# An antibody interface on a Vibrionaceae SMI1/KNR4 family protein

The surface covered by this antibody Fv combines acidic loops, exposed aromatic rings and a hydrophobic patch built mainly from helices and strands. It belongs to the target, an SMI1/KNR4 family protein from Vibrionaceae. All structures and binding outcomes described here come from computation, with none measured experimentally.

Target sequence: MNISNKAADSLRMVWLYPNSALNKKIDVSLYKELSEEIPDDILQITEIIPEKDLEKVHNAFSPYMDNSDITPFLVNYGNVVTCIGIGEHNDGFIYCYDADFGCFLLEQNIEFFLYKLVDV

Starting Fv: VH: EVQLVESGGGLVQPGGSLKLSCAASGFTIKYLTMNWVRQAPGKGLEWVARIWIFLGRADTYYADSVKDRFTISRDDSKNTAYLQMNNLKTEDTAVYYCARLNFNKNSNEDYWGQGTLVTVSS VL: QTVVTQEPSLTVSPGGTVTLTCGSSTGAVTTKHRPNWVQQKPGQAPRGLIGSTSVRLSGTPARFSGSLLGGKAALTLSGVQPEDEAEYYCLLAFSTIFVFGGGTKLTVL

Co-folded model of the target and the binder:
């Protein structure tokens, strides 16, 4: 698995500063496509996927995606994972993948994504 | 060829237990959501439970009618989902289907098994 | 308790057009509820027809279409065939749980 420069920097930020994401919540109402397409209002981040597991998770996950240029890096409540773009066209883009409802682009970089997360 | 095959149904007394199996072939259930749906004789469909597993942790959800009595699980190495049913009531009498239900706009496949009959009767 | 409501029965002539509806006790049905439509013929397992409001599932004839209509999910059959005689269930998502409607028995006469 080849990780682009922007995605690699974004992952390092989350691994160095896990409290920027862990136990924070995605507010679905901030994302028009997501709010129109999934029934949940809030998606809590419950786990950060560690660097050592990243390639294993990517290889196991990608056959179930329409787009193999993303990889999970956060685990959410409710059958959801948060993914980061690792291709040239989507380097560092942040996605929500719902196992039942599909894949949704949230932000084009980690900084905007983390800024929009909601506490408790 | 995709198949879901349920087994483990039968006759049981109220208060008893059964464990249903759903063996999948032609696709892998790993990282997919799997569901159980039941149909009482002469009645409509009722969603019962669903399971998704990621990194060894199971996310499970249940209909209120079965919560705390039924446990959904699966074994990805056997490509099989399960429904443990405890403290069975006569109202649980139904054909039980396992299903891969499709809510994803970018996919056009769902899969249903043929069902297994559970009869809860004195 | 969330209730999903469908017409108990409808009748249509071969070649006719019929629309089945699916309402929710919680309010208007939207794409957020991801309406699915499932067909069941007597003595058979259920089969998916429409997913995610309007997406035809594999093997679903083009005469079936899904939509939202007047705050309800709708399944429209245009040019109904005798083999379309079946029971039709809608399925709605509410956060982490799913709820089936009571089903519509479609008679083709």
């Amino acid at each position: 698995m080849n990780i682009s420069n922007k995605a690699a920097d974004s992952l390092r930020m989350v691994w160095l500063y896990p409290n920027s994401a862990l136990n924070k919540k995605i507010d679905v109402s901030l994302y028009k496509e997501l709010s129109e397409e999934i029934p949940d209002d809030i998606l809590q981040i419950t786990e950060i996927i560690p660097e050592k597991d990243l390639e294993k998770v990517h290889n196991a996950f990608s056959p179930y995606m329409d787009n193999s240029d993303i990889t999970p890096f956060l685990v959410n409540y409710g059958n959801v994972v948060t993914c980061i773009g690792i291709g040239e066209h989507n380097d560092g883009f942040i996605y929500c993948y719902d196992a039942d409802f599909g894949c949704f682009l949230l932000e084009q970089n980690i900084e905007f994504f983390l800024y929009k997360l909601v506490d408790v | 060829e995709v198949q879901l095959v349920e087994s483990g149904g039968g006759l049981v007394q109220p208060g008893g237990s059964l464990k249903l199996s759903c063996a999948a072939s032609g696709f892998t259930i790993k990282y997919l959501t799997m569901n159980w749906v039941r149909q009482a004789p002469g009645k409509g469909l009722e969603w019962v439970a669903r399971i998704w597993i990621f990194l060894g942790r199971a996310d499970t959800y249940y209909a209120d009618s079965v919560k705390d009595r039924f446990t959904i699980s699966r074994d990805d190495s056997k490509n099989t989902a399960y429904l443990q049913m405890n403290n069975l009531k006569t109202e649980d009498t139904a054909v039980y289907y396992c299903a891969r239900l499709n809510f994803n706009k970018n996919s056009n496949e769902d899969y249903w098994g043929q069902g297994t009959l559970v009869t809860v009767s004195s | 308790q969330t209730v999903v409501t469908q017409e108990p029965s409808l009748t249509v002539s071969p070649g006719g057009t019929v629309t089945l509806t699916c309402g929710s006790s919680t309010g208007a049905v939207t794409t957020k509820h991801r309406p699915n439509w499932v067909q069941q013929k007597p003595g058979q397992a259920p089969r998916g027809l429409i997913g995610s409001t309007s997406v035809r599932l594999s093997g679903t004839p083009a005469r079936f279409s899904g939509s939202l209509l007047g705050g309800k999910a709708a399944l429209t059959l245009s040019g109904v065939q005798p083999e379309d005689e079946a029971e039709y269930y809608c399925l709605l998502a509410f956060s982490t749980i799913f709820v089936f409607g009571g089903g519509t028995k479609l008679t083709v006469l």

Residues are numbered sequentially along each chain, without an antibody numbering scheme. Each step modifies the best design so far, called the reference, and is compared with it. The starting Fv is the first reference.

## The target's D100 loop and its surroundings

The first step, heavy-chain R100G in CDR-H3, is predicted to be deleterious. The arginine only grazes target A99 and D100, and the variant cannot be placed reliably on the target. Such marginal contacts do not explain the result, although glycine may loosen the loop and also removes a positive charge near an acidic surface.

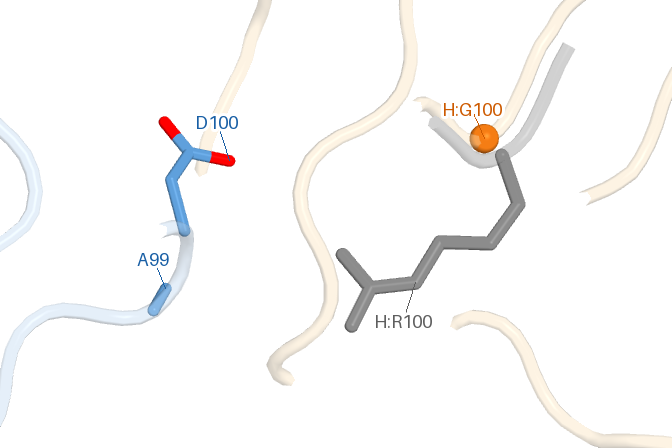
Heavy-chain R100G beside target A99 and D100, with the old side chain in gray, the new residue in orange and the target in blue. The close-ups each come from a single predicted structure, whose polar contacts are dashed; a bond that most other predictions lack is treated as absent in the text.

Heavy-chain F103R, further along CDR-H3, is expected to reduce affinity. The phenylalanine rests against target D100 and F101, whereas the arginine variant has no dependable binding geometry. A positive charge might seem suited to the aspartate, but it probably cannot replace the packing between aromatic rings.

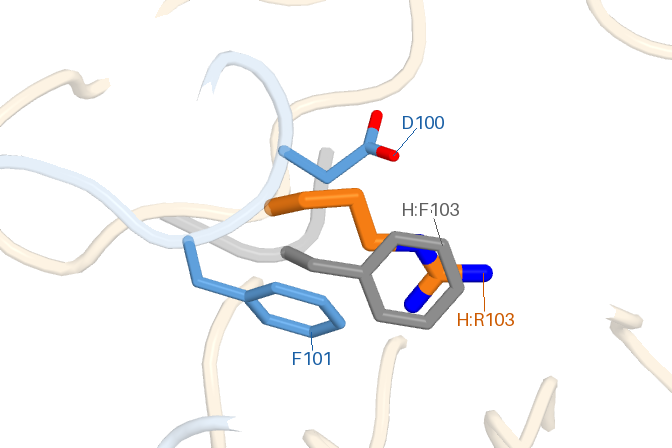
Heavy-chain F103R with target D100 and F101.

Pairing heavy-chain L55I in CDR-H2 with heavy-chain N104T in CDR-H3 is predicted to be harmful. In the reference, the leucine meets target I49 and V57, while the asparagine lies against target F101 and shares a backbone hydrogen bond with D100. The variant's contacts are uncertain. Both replacements branch close to the backbone and might fit poorly, but their effects cannot be separated.

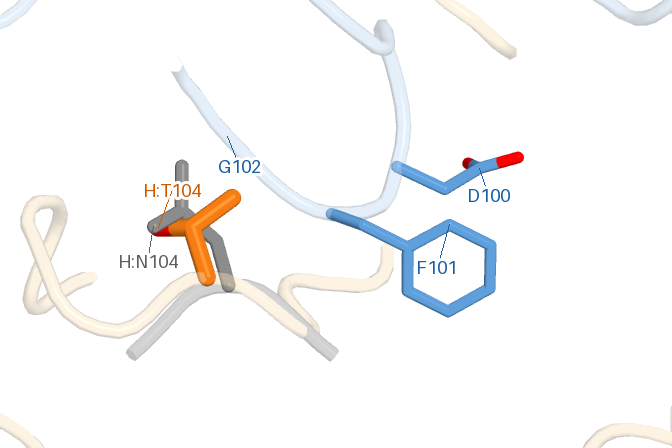
Heavy-chain N104T near target D100, F101 and G102.

The next step combines heavy-chain R50Y in CDR-H2 with light-chain F98W in CDR-L3 and is expected to reduce affinity. The arginine forms a salt bridge with target D100, and the phenylalanine sits at the edge of target D100 and F101. No convincing complex emerges for the variant. Loss of the charge pair is a plausible cause, though the larger tryptophan could also crowd the site.

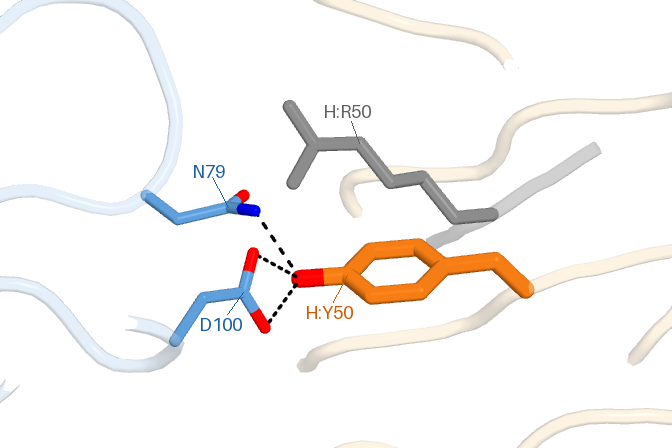
Heavy-chain R50Y with target N79 and D100.

Heavy-chain T33E, in CDR-H1, is predicted to be deleterious. The threonine hydrogen-bonds to target N79 and D100 and nestles against the latter. The variant's placement is unresolved, but glutamate would bring a longer, negatively charged side chain next to that aspartate, suggesting both crowding and repulsion. None of these changes is retained.

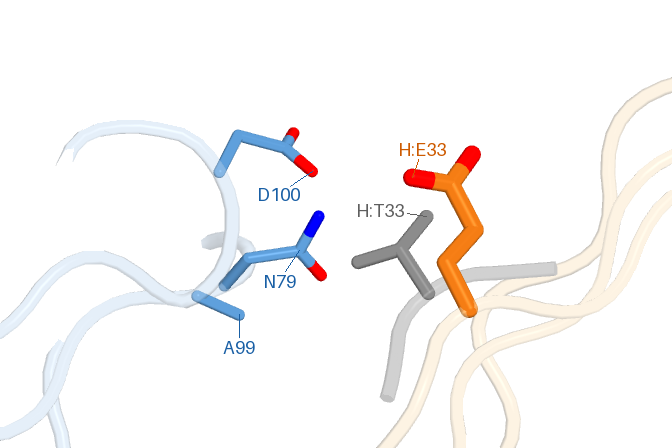
Heavy-chain T33E beside target N79, A99 and D100.

## The target's Y64 helix and acidic E36–D41 segment

Heavy-chain K30G, also in CDR-H1, is predicted to be neutral. Lysine and glycine alike only brush target Y64, so the side chain appears to contribute little. Elsewhere, the backbone of heavy-chain T28 gains a hydrogen bond to target Y64, and heavy-chain R57 gains a salt bridge with target E47. These bring no net advantage, and the reference stands.

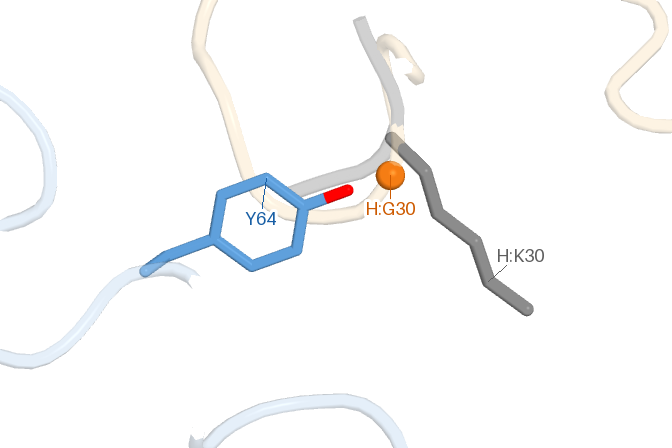
Heavy-chain K30G next to target Y64.

In CDR-L3, light-chain S95V is predicted to be harmless, though without benefit. The serine's hydrogen bond to target D40 gives way to valine packing against the same residue, and light-chain K32 picks up packing with target E36. The hydroxyl therefore seems dispensable, but the change is not carried forward.

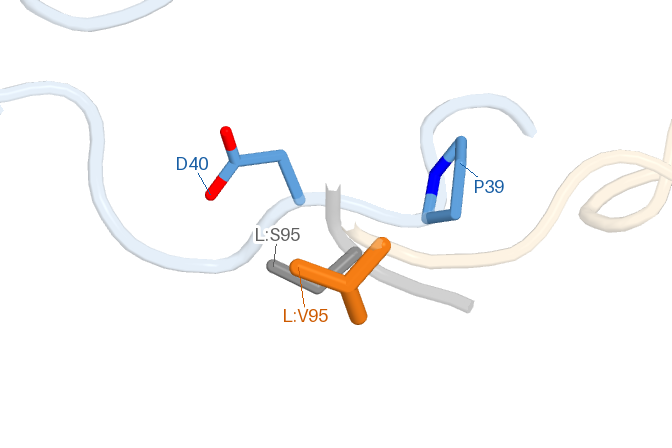
Light-chain S95V with target P39 and D40.

Together, heavy-chain R100H and light-chain K32F, the latter in CDR-L1, are expected to reduce affinity. Unlike the peripheral arginine, the lysine is closely engaged: it shares a backbone hydrogen bond with target E36, runs along I38 and P39, and forms a salt bridge with D41. The variant has no trustworthy bound model. Phenylalanine cannot supply that salt bridge, although the glycine result at heavy-chain position 100 suggests that losing the arginine may also matter.

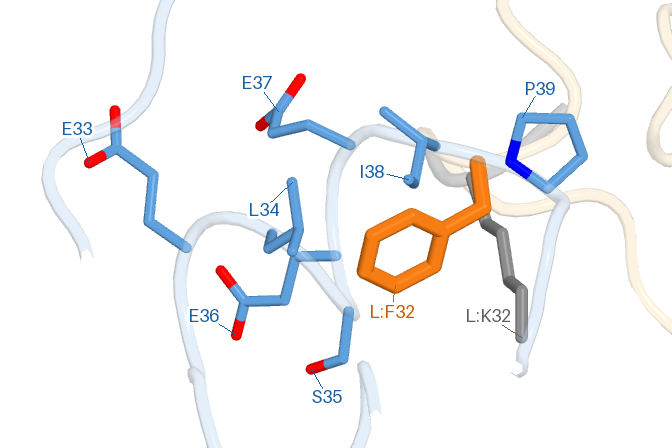
Light-chain K32F, overlaid on the reference's pose, beside target residues E33 through P39.

Heavy-chain R57V in CDR-H2, combined with light-chain K32V, is predicted to be harmful. This arginine makes only glancing contact with target T46, E47, V75 and N76, and neither valine can be located with confidence. Both changes remove positive charge facing an acidic target, including the partner of target D41, so either could be responsible.

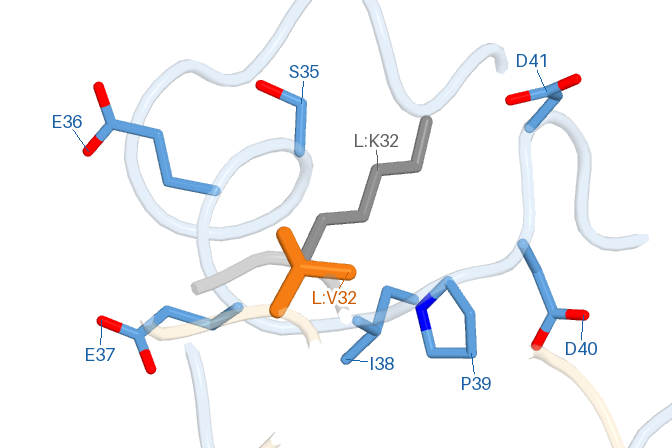
Light-chain K32V along target residues S35 through D41.

The adjacent heavy-chain changes L32I and T33M in CDR-H1 are predicted to be deleterious. The leucine originally leans on target Y64, and how the variant would sit is unclear. Methionine, like glutamate before it, lacks the small hydroxyl-bearing side chain that engages target N79 and D100, but the isoleucine may share the blame. The starting Fv remains the reference.

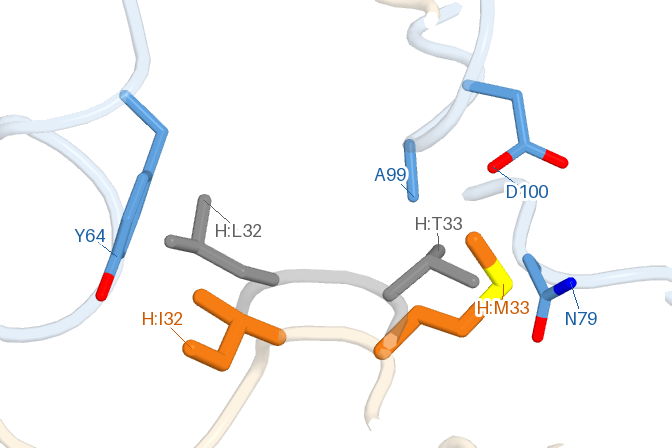
Heavy-chain L32I and T33M with target Y64, N79, A99 and D100.

## The heavy-chain loops and the target's aromatic residues

Heavy-chain N104K, in CDR-H3, is expected to enhance affinity greatly. In place of the asparagine's backbone hydrogen bond with target D100, the lysine bonds to target Y97 and the backbone of A99 while lying across D100, F101 and G102. Its length probably allows it to pack along the loop and still reach new polar partners.

Elsewhere, heavy-chain R57 gains a salt bridge with target E47, and light-chain K32 adds hydrogen bonds to the target backbone at I38 and D40. Heavy-chain Y31 loses its packing with target F61, heavy-chain T33 its bond to target N79, and light-chain R34 its bond to the backbone of target F101. This variant becomes the reference.

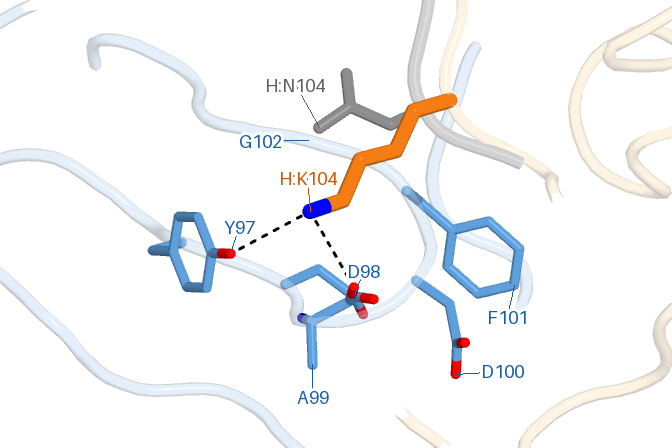
Heavy-chain N104K among target residues Y97 through G102.

On that background, heavy-chain Y31G in CDR-H1 and heavy-chain D110E in CDR-H3 are predicted to be beneficial. The tyrosine's packing against target Y64 dwindles to a faint contact with glycine, and neither acid at position 110 engages the target steadily. Meanwhile, heavy-chain W52 gains packing with target F61, and light-chain R34 recovers its bond to the backbone of target F101. The local contacts do not explain the gain, which may reflect a resettling of neighbouring loops. Both changes enter the reference, with neither separately credited.

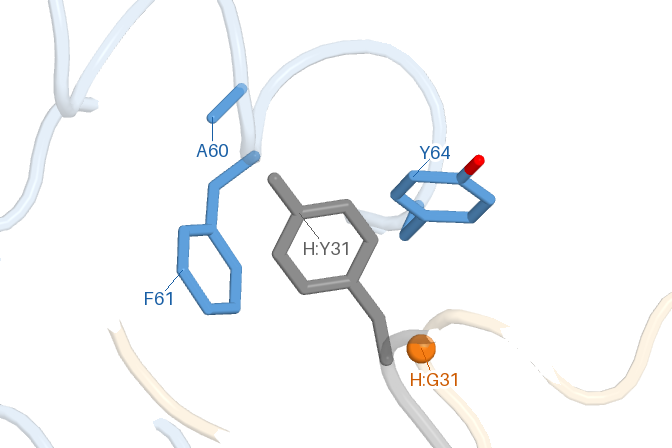
Heavy-chain Y31G near target A60, F61 and Y64.

Heavy-chain F54I in CDR-H2, together with heavy-chain K104S, is expected to reduce affinity sharply. The phenylalanine spans target I49, V57, F61, V75 and V81, whereas isoleucine reaches only F61 and V75. Serine gives up the lysine's bonds to target Y97 and A99 and returns to the asparagine's contact pattern. New CDR-H1 contacts with target A60 and Y64 evidently do not compensate. Either smaller side chain could account for much of the loss, and neither is kept.

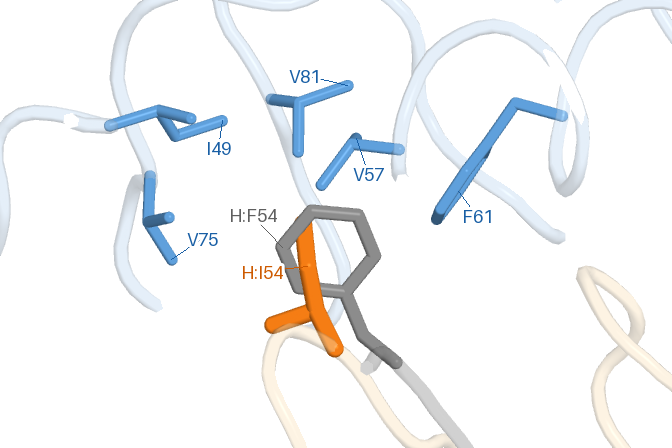
Heavy-chain F54I with target I49, V57, F61, V75 and V81.

## The light-chain loops and the acidic segment

Light-chain K32R in CDR-L1 and light-chain T96G in CDR-L3 are together predicted to be helpful. Arginine preserves the lysine's contacts, including the salt bridge with target D41, and adds packing with E36 and hydrogen bonds to the backbone of I38, P39 and D40. Its broad guanidinium group plausibly suits this run of carbonyls. Glycine gives up the threonine's packing with target Y77 and only skims D40. Heavy-chain D59 and light-chain S95 gain packing with target G78 and D40 respectively, while light-chain A93 loses it with target P39. Both changes are retained, though their individual contributions are unknown.

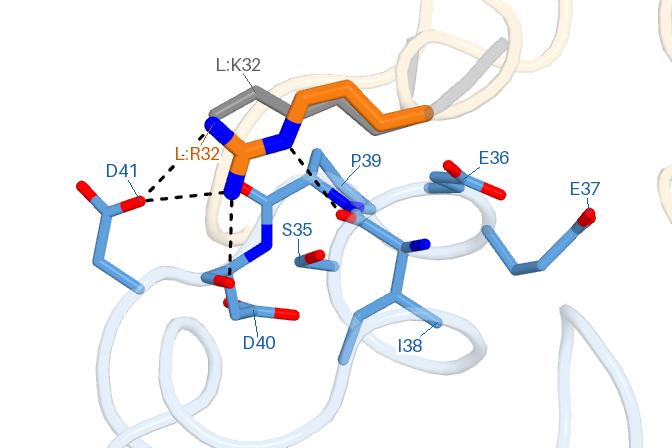
Light-chain K32R along target residues S35 through D41.

## The interface as a whole

The best design of the series carries heavy-chain Y31G, N104K and D110E with light-chain K32R and T96G. It is predicted to bind far better than the starting Fv, and its interface is modelled with confidence.

Final Fv: VH: EVQLVESGGGLVQPGGSLKLSCAASGFTIKGLTMNWVRQAPGKGLEWVARIWIFLGRADTYYADSVKDRFTISRDDSKNTAYLQMNNLKTEDTAVYYCARLNFKKNSNEEYWGQGTLVTVSS VL: QTVVTQEPSLTVSPGGTVTLTCGSSTGAVTTRHRPNWVQQKPGQAPRGLIGSTSVRLSGTPARFSGSLLGGKAALTLSGVQPEDEAEYYCLLAFSGIFVFGGGTKLTVL

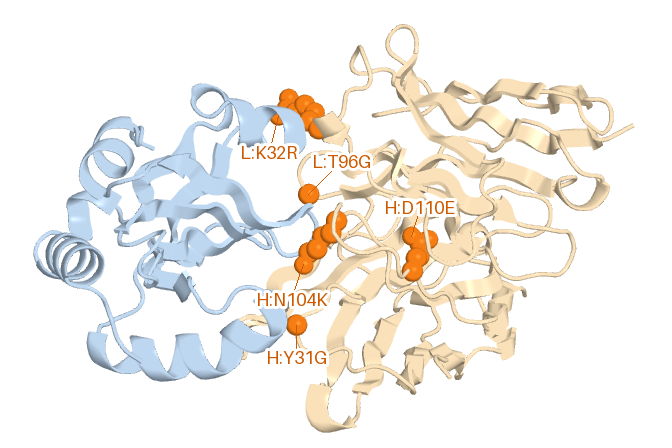
The final complex, with the target in pale blue, the binder in pale orange and the side chains that differ from the start as orange spheres.

Around target D100 and F101, the predictions favor a small hydrogen-bonding residue at heavy-chain T33, a positive charge at heavy-chain R50 and an aromatic ring at heavy-chain F103. Lysine at heavy-chain position 104, reaching target Y97, is the only individually supported gain. The hydrophobic patch appears best served by bulky nonpolar residues at heavy-chain W52, F54 and L55. The acidic segment is met by long cationic side chains at light-chain R32 and R34 and heavy-chain K105.

Heavy-chain position 30 and light-chain position 95 seem tolerant. The predictions argue against placing an acid beside target D100 or replacing heavy-chain R100, despite its sparse contacts. Less directly, because the evidence comes from paired changes, they also disfavor hydrophobic residues at light-chain position 32 and smaller side chains at heavy-chain positions 54 and 104.